Designing a nanobody against a Uma2 family endonuclease

How can a binder cover exposed hydrophobic side chains when charged groups and bare backbone lie right beside them? Burying the former is favorable, but any polar group that loses its water needs a new partner. This site on a Uma2 family endonuclease from Nostocales, formed mostly of loops and strands, poses that problem. All structures and outcomes here are computed predictions, and none comes from an experiment.

Target sequence: MEYSHSSFNKDLEVKHQVYAAAIIPEYWLINLRTLELMVFRFPTGVGFQSREVFKDGEIRSLAFPDVDISVERLLGI

Starting nanobody: QVQLVESGGGVVQAGGSLRLSCAASGSISSNSIWAWYRQAPGNVRRLVAAIESDGSYKNYEDSVRGRFTISRDNAENTVSLQMNSLKPEDTAIYYCNVLKSPDSYRGGDSSWGQGTQVTVSS

The two are predicted to dock like this:
């Protein structure tokens, strides 16, 4: 699975960020209306086994588990 | 509570082979993914290979594809990494982990073992 970025209009902005790890796909979605990061992991045929929502703090990708990424920085705040 | 123990590392010449093993104690979810990571000197830990617990999917980092093989032993509750055609750039501490549905994504959460050192001399 590949990681990608997208942006949306002003009513509801949902930025799709799909990370193409070499091995384990995870999907990061930014809701610009609520200023939240949603992280989906472990895809199934119809969805994902895991969903988490963040407004702040730090997060780590599965591919680089020691690298902290600021949620606020991702949200542009 | 799951405890993970890596073994099988050592010193080997370039072109050689090593087989790493990871043993788990305790209960592991049927939806788990076993993964091998490595950390070279001065670098961060990065994902090398993964296998789903039911064996339906396995995949590799591009730099090891065709040389490394991840496998699972259902009877022994272990996962292995067969490393062939080793290169000096494969030198690292190797760690295994069992990835579960939802873990803390804030600041990282890890139940890492001590790892096993692999040193490939040229």
């Amino acid at each position: 699975m590949e990681y990608s970025h997208s942006s949306f209009n002003k009513d509801l902005e949902v930025k799709h960020q799909v990370y193409a790890a070499a091995i384990i796909p995870e999907y990061w979605l930014i809701n610009l209306r609520t200023l939240e990061l949603m992280v989906f992991r472990f895809p199934t045929g119809v969805g994902f086994q895991s969903r988490e929502v963040f407004k702040d703090g730090e997060i780590r990708s599965l591919a680089f588990p020691d690298v902290d990424i600021s949620v606020e920085r991702l949200l542009g705040i | 509570q799951v405890q993970l123990v890596e073994s099988g590392g050592g010193v080997v010449q370039a072109g050689g082979s090593l087989r790493l093993s990871c043993a788990a104690s305790g209960s592991i979810s049927s939806n788990s993914i076993w993964a091998w990571y490595r950390q070279a000197p001065g670098n961060v830990r990065r994902l090398v290979a993964a296998i789903e617990s039911d064996g339906s999917y396995k995949n590799y980092e591009d730099s090891v594809r065709g040389r490394f093989t991840i496998s699972r032993d259902n009877a022994e509750n272990t996962v292995s990494l067969q490393m062939n055609s080793l290169k000096p750039e494969d030198t690292a501490i190797y760690y295994c982990n069992v990835l579960k549905s939802p873990d803390s994504y804030r600041g990282g959460d890890s139940s890492w073992g001590q790892g096993t050192q692999v040193t490939v001399s040229s």

Numbering runs sequentially along each chain, not by an antibody scheme. At the start, the nanobody's framework meets target residues 62 to 66, CDR1 touches target F42, CDR2 reaches target I23, and CDR3 lies across the region from target R41 to R60. Each step mutates the template, meaning the best design so far. Mutations are always in the nanobody, and target residues are labelled as such.

Step 1. I33M/K58P alters a CDR1 residue resting on target F42 and a CDR2 residue with no stable contact. The variant ranks higher and becomes the template. M33 reaches target L62 as well as F42, P58 grazes target I23, and neighboring Y57 gains contact with target T44, including a hydrogen bond to its backbone. Methionine's reach may help, as may a stiffer CDR2.

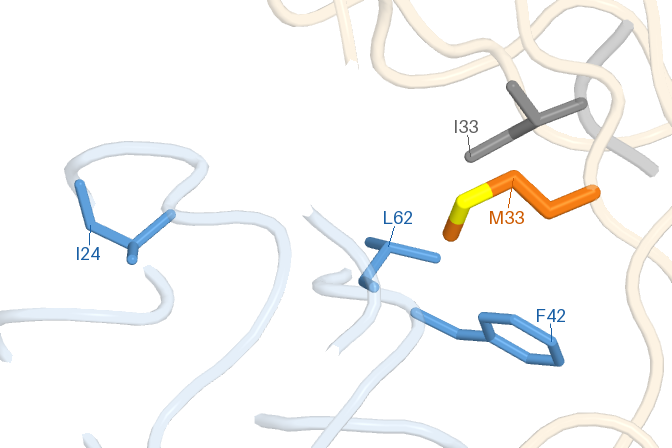
I33M near target I24, F42 and L62, with the old side chain gray, the new one orange and target residues blue. Throughout, dashed lines are the polar contacts of just the one model drawn; the text goes by what most predictions agree on, which may be fewer bonds.

Step 2. L99D/S104L changes CDR3, where L99 lies against target L62 and S104 hydrogen-bonds to target R41. Predicted affinity falls. The variant cannot be placed reliably on the target, but a carboxylate beside a leucine is a plausible cost.

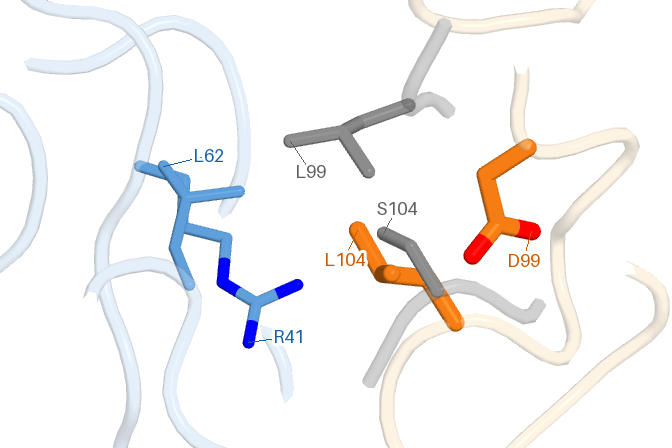
L99D and S104L with target R41 and L62.

Step 3. E52D/Y105L/R106A touches both CDR2 and CDR3. The nanobody's E52 contacts target F42 and hydrogen-bonds to target Q49. Y105 spans target V39, R41, E52, F54 and I59, with hydrogen bonds to target S50 and R60, while R106 meets target F54 and the backbone of D56 and E58. This design scores below the template. Its position is uncertain, and with so many interactions disturbed, no single mutation can be blamed.

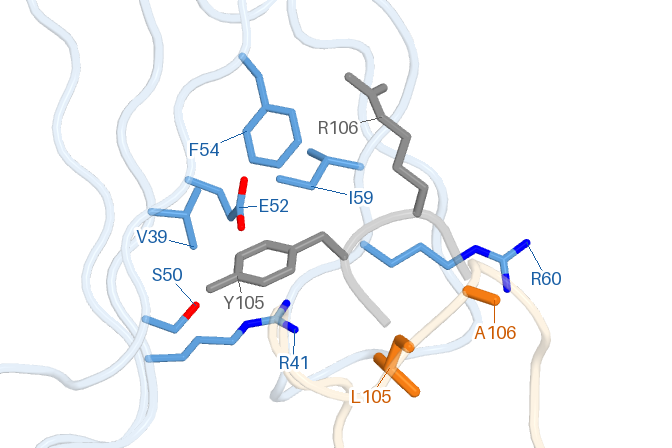
Y105L and R106A, overlaid on the earlier pose, with target V39, R41, S50, E52, F54, I59 and R60.

Step 4. P58I/S101A replaces the proline skimming target I23 and a CDR3 serine hydrogen-bonded to target S50. The variant is predicted to bind more weakly. A101 touches target F42 and I58 remains marginal, while Y57 trades target T44 for P25 and framework L47 leaves target L62. The small new contacts probably do not repay those lost.

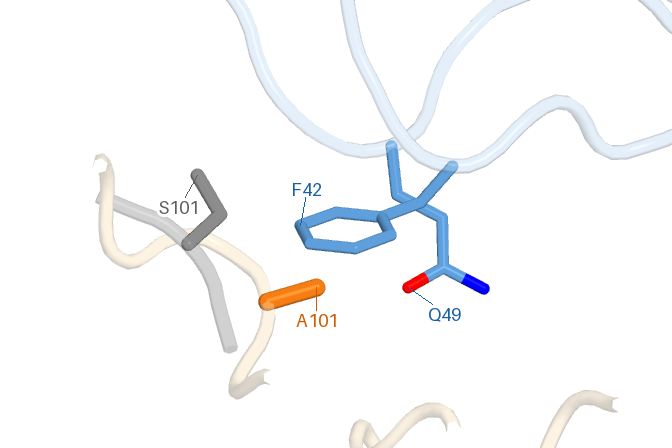
S101A near target F42 and Q49, with the old binder overlaid on the new pose.

Step 5. L99V/S104P revisits the residues facing target L62 and R41, respectively. The result ranks far lower, and no dependable binding geometry emerges. Valine may be too short, or proline, which lacks a backbone NH, may distort the loop.

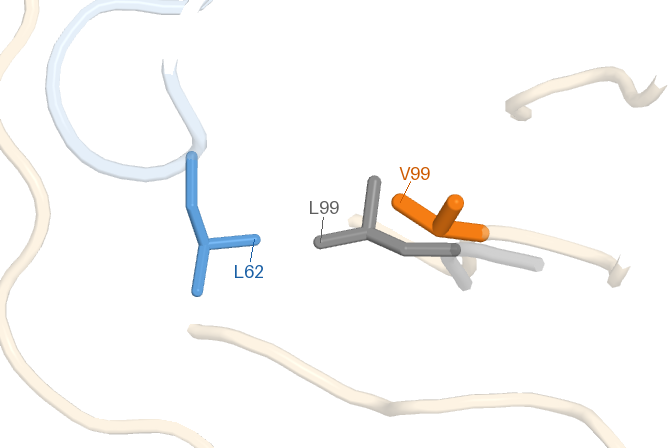
L99V beside target L62, overlaid on the earlier pose.

Step 6. P58A/G107Q changes residues that only brush the target, at I23 and R60 respectively. Predicted affinity falls, and the placement becomes unreliable. Such faint contacts explain little, although proline and glycine could both matter for loop shape.

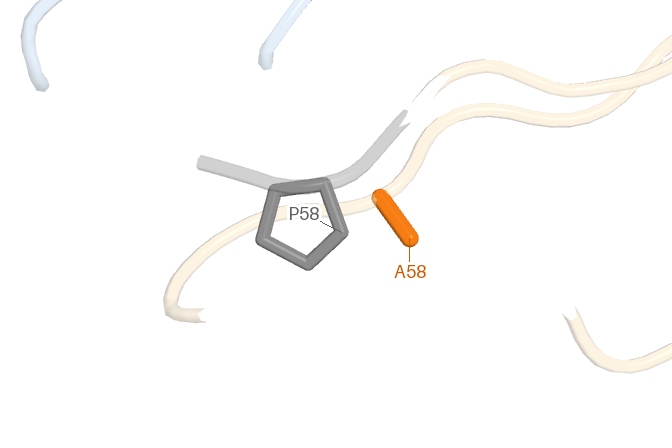
P58A, with no target residue near enough to draw.

Step 7. Y57I/L99M/S104N removes the CDR2 tyrosine lying along target I23, P43 and T44, and again alters the partners of target L62 and R41. The variant scores far below the template, without a trustworthy complex to inspect. Every change at 99 so far accompanies a loss, but always alongside a change at 104.

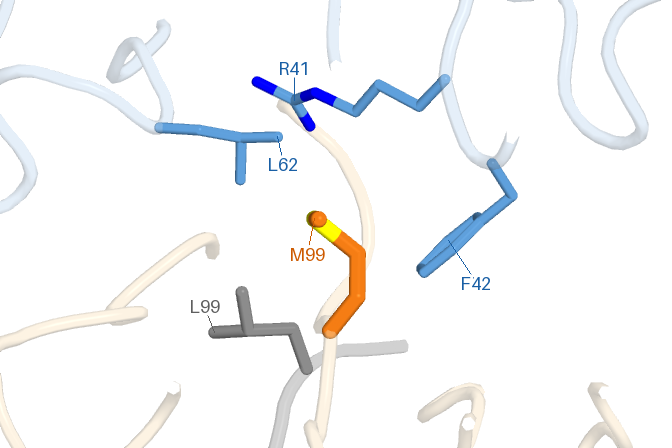
L99M with target R41, F42 and L62.

Step 8. Y57L/S104W replaces the same tyrosine and the serine bonded to target R41. The ranking is about unchanged, and the template stays. L57 shifts to target Q49, while W104 lies against target R60, L62 and P65 and makes a backbone hydrogen bond to R60. Salt bridges form from the nanobody's E52 to target R41 and from R106 to target D56, but L99 leaves target L62. Gains and losses seem to cancel in a rearranged interface.

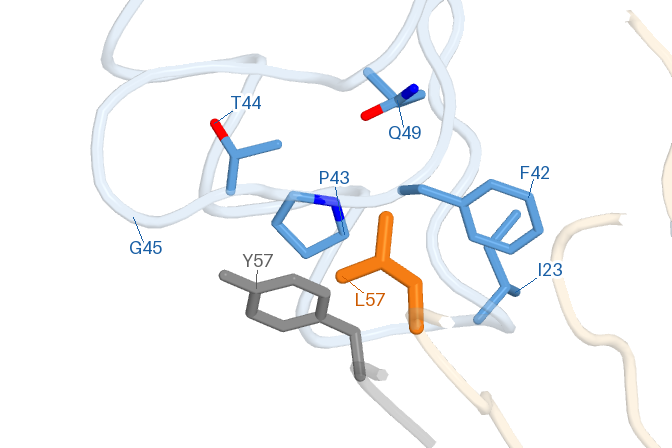
Y57L with target I23, F42, P43, T44, G45 and Q49.

Step 9. N31P/S101M changes a CDR1 residue at the edge of target F42 and the serine bonded to target S50. Predicted affinity rises, and both mutations are carried forward. P31 has no lasting contact, but M101 covers target F42 and S50. S32 and L99 also reach F42, though S104 loses its bond to target R41. Fuller burial of the aromatic ring is a likely gain, and methionine can cover more of it than the alanine of step 4.

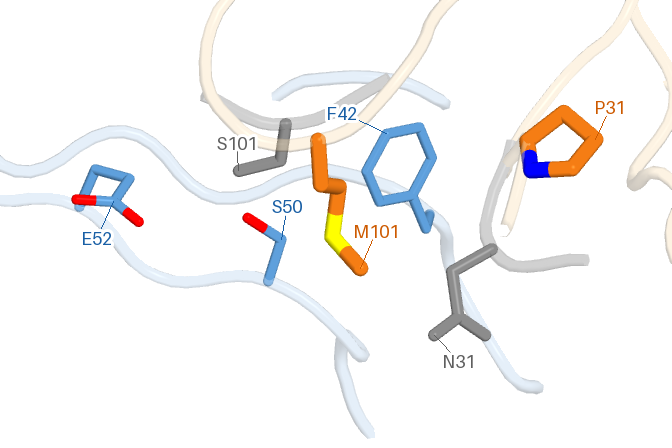
S101M and N31P with target F42, S50 and E52.

Step 10. In E52Q/D103V/S104G, the nanobody's E52 is hydrogen-bonded to target Q49, D103 has no regular partner, and S104 just grazes target R41. The variant scores above the template and replaces it. Q52 keeps the Q49 bond, touches target F42 and adds a bond to the backbone of target P43, which its amide can donate and a carboxylate cannot. V103 rests on target R41 and F42, and the G104 backbone bonds to target R41 and E52. Shedding charge around F42 and letting the loop approach closely may both contribute.

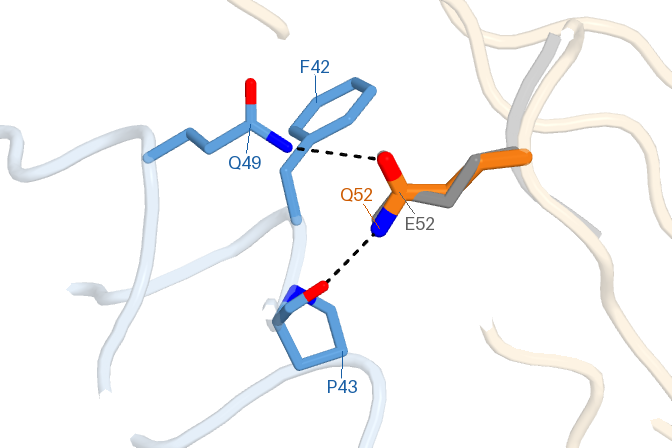
E52Q with target F42, P43 and Q49.

Step 11. G104E/Y105F alters that glycine, bonded to target R41 and E52, and the tyrosine now running from target F54 to I59 and bonding to the backbone of target D56. This design is predicted to bind much more weakly. E104 finds no partner, while F105 keeps the backbone pairing with target R60 but loses the D56 bond. Losing the glycine's hydrogen bonds and bringing an acid near target E52 are plausible causes.

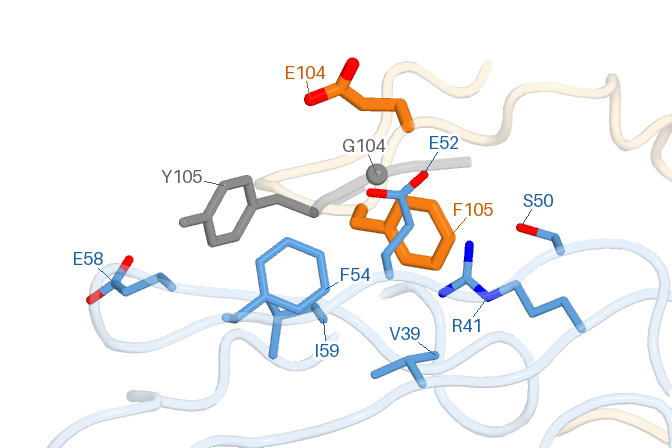
G104E and Y105F with target V39, R41, S50, E52, F54, E58 and I59.

Step 12. M33L/Y57S replaces the methionine spanning target P25, F42 and L62 and the tyrosine on target I23, P43 and T44. Predicted affinity falls sharply. L33 retains only F42, and S57 offers just a hydrogen bond to the P43 backbone. Both side chains probably leave too much surface uncovered, despite a new bond from N59 to the backbone of target I23.

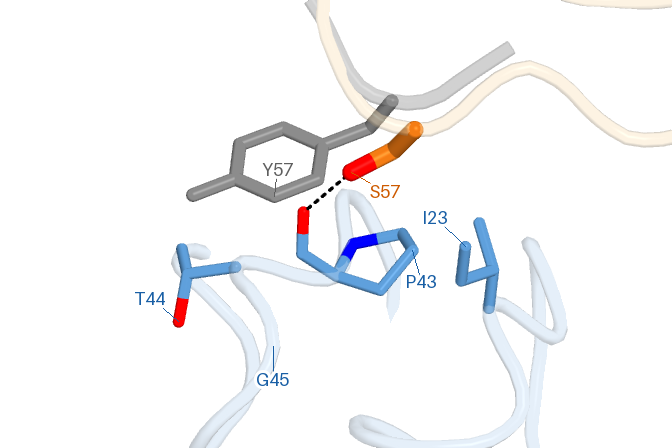
Y57S with target I23, P43, T44 and G45.

Step 13. D54S/Y105L pairs a CDR2 residue lacking stable contacts with the tyrosine covering target F54 and D56 through I59. The variant ranks higher and is the new template. S54 stays unengaged, and L105 holds target F54, E58 and I59 with the R60 backbone pairing intact. R106 gains a salt bridge to target D68, and N59 bonds to the backbone of target I23. Leucine evidently fits here, so the loss in step 3 may reflect its companion mutations or the earlier loop.

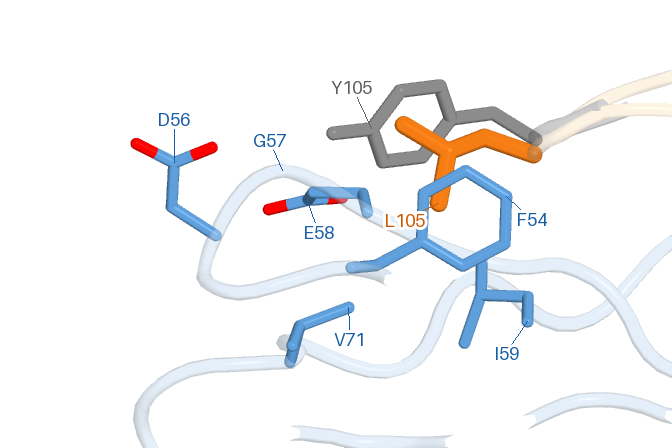
Y105L with target F54, D56, G57, E58, I59 and V71.

Step 14. L105Y/S110H restores tyrosine in place of the leucine on target F54, E58 and I59, and changes a CDR3 serine with no steady partner. It scores below the template. Y105 moves to target R41 and loses the R60 pairing, H110 only skims target L62 and P65, and G104 loses its R41 bond. CDR3 appears to be unseated.

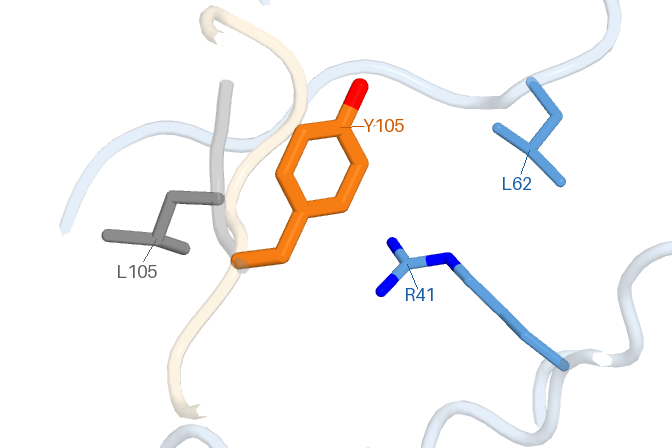
L105Y with target R41 and L62, the old binder overlaid on the new pose.

Step 15. Y57F/V103T removes a hydroxyl from the ring on target I23 and T44 and adds one to the valine on target R41 and F42. The design ranks far lower. F57 keeps the same neighbors, whereas T103 hydrogen-bonds to R41 and leaves F42, and G104 loses its bonds to target R41 and E52. The polar threonine may pull the loop out of place.

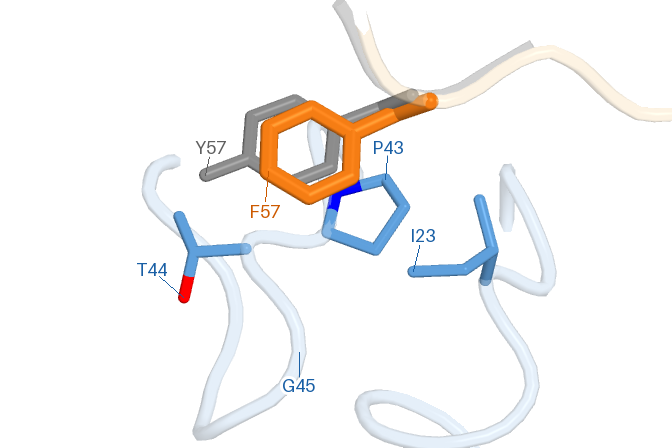
Y57F with target I23, P43, T44 and G45.

Step 16. Y57F/V103T/L105Y repeats those mutations and also replaces the leucine on target F54, E58 and I59. Predicted affinity falls relative to the template, though less steeply. T103 only brushes target E52, Y105 turns to target R41, and R106 takes up target F54 and D56. This alternative arrangement may offer partial compensation.

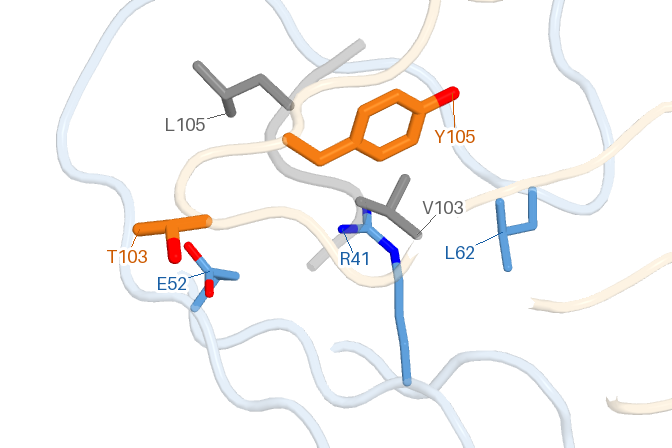
L105Y and V103T with target R41, E52 and L62, the old binder overlaid on the new pose.

Step 17. Y57F/S110H changes the tyrosine on target I23 and T44 and the unengaged serine. The variant scores far below the template. F57 holds its contacts and H110 adds little, while M33, P102 and R106 lose target P25, E52 and R60, respectively. Contacts at the mutated sites do not explain so large a drop.

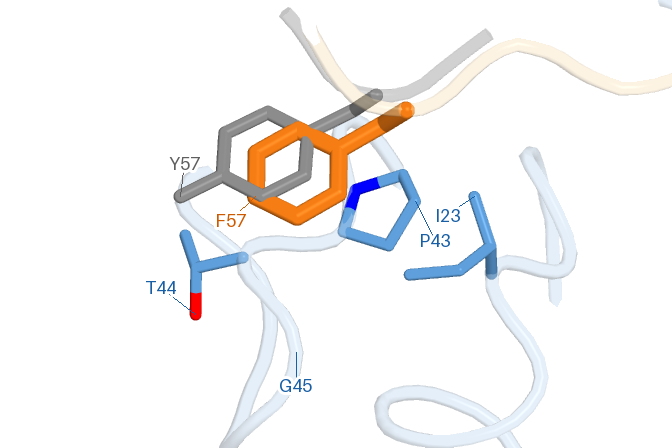
Y57F beside target I23, P43, T44 and G45.

Step 18. Y57F/L105Y combines changes at the partner of target I23 and T44 and the partner of target F54, E58 and I59. The design is predicted to bind more weakly. Y105 keeps the leucine's contacts and adds hydrogen bonds to target D56, although P102 leaves target E52. Extra bonds do not guarantee a gain. Every Y57F variant so far ranks lower, hinting that the hydroxyl matters, but the mutation never appears alone.

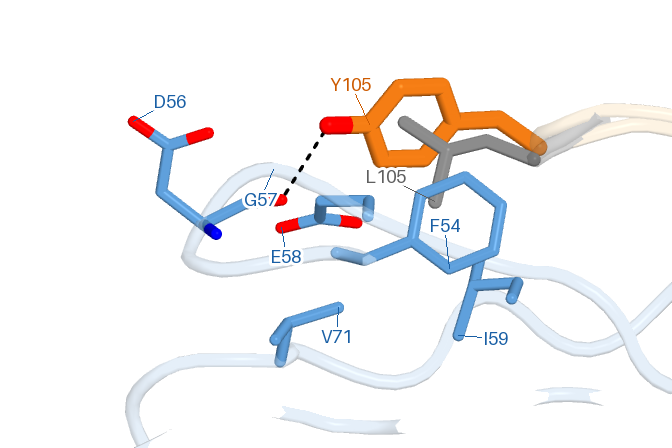
L105Y with target F54, D56, G57, E58, I59 and V71.

Step 19. L99I/P102V alters CDR3 residues lying against target L62 and E52, respectively. Predicted affinity falls steeply. I99 still meets L62, but V102 almost loses target E52, V103 leaves target F42, and R106 leaves target R60. Losing proline's constraint or adding β-branched residues may reshape the loop.

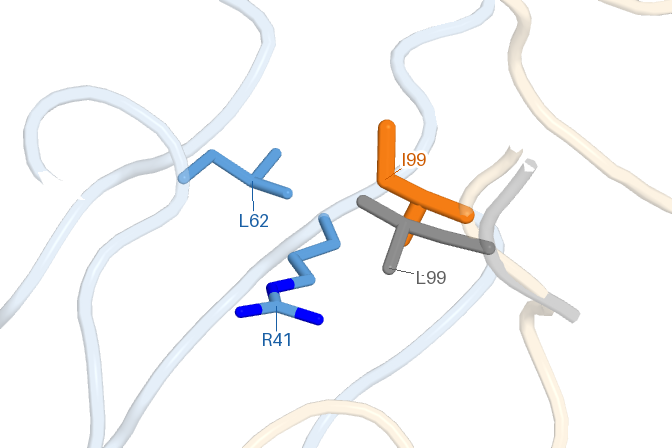
L99I with target R41 and L62.

The best design overall is that of step 13, which carries N31P/I33M/E52Q/D54S/K58P/S101M/D103V/S104G/Y105L. It ranks far higher than the start, and its interface is predicted with confidence.

Final nanobody: QVQLVESGGGVVQAGGSLRLSCAASGSISSPSMWAWYRQAPGNVRRLVAAIQSSGSYPNYEDSVRGRFTISRDNAENTVSLQMNSLKPEDTAIYYCNVLKMPVGLRGGDSSWGQGTQVTVSS

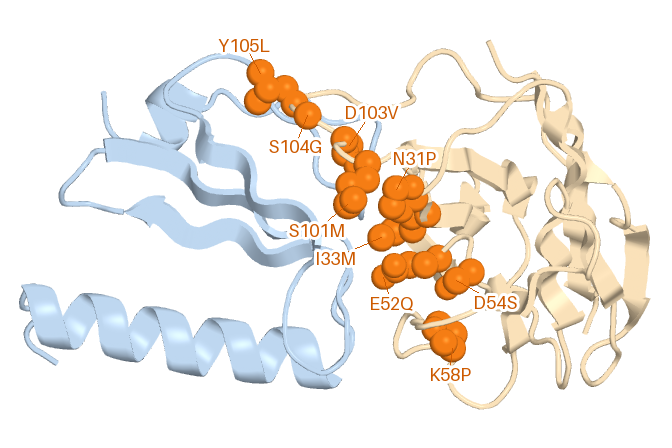
The final complex, with the target pale blue, the nanobody pale orange and the side chains that differ from the start as orange spheres.

What does this target want? The predictions favor uncharged side chains around target F42: long methionines at nanobody positions 33 and 101, valine at 103, and a hydrogen-bonding glutamine at 52. They favor a CDR3 that binds through its backbone, with G104 against target R41 and E52, and L105 paired with target R60 while covering target F54 and I59. Y57 suits target I23 and T44, and L99 suits target L62. The framework supplies a constant base, with Y37, V44, R46, L47 and W112 along target L62 to P65. Salt bridges join R45 to target D66, R106 to target D68, and D109 to target R60.

The predictions disfavor replacing L99 or the prolines at 58 and 102, shortening M33, and placing a polar residue at 103 or an acid at 104. Replacing Y57 at best breaks even. Because every step combines mutations, these are trends across designs, and the effect of each residue alone remains an inference.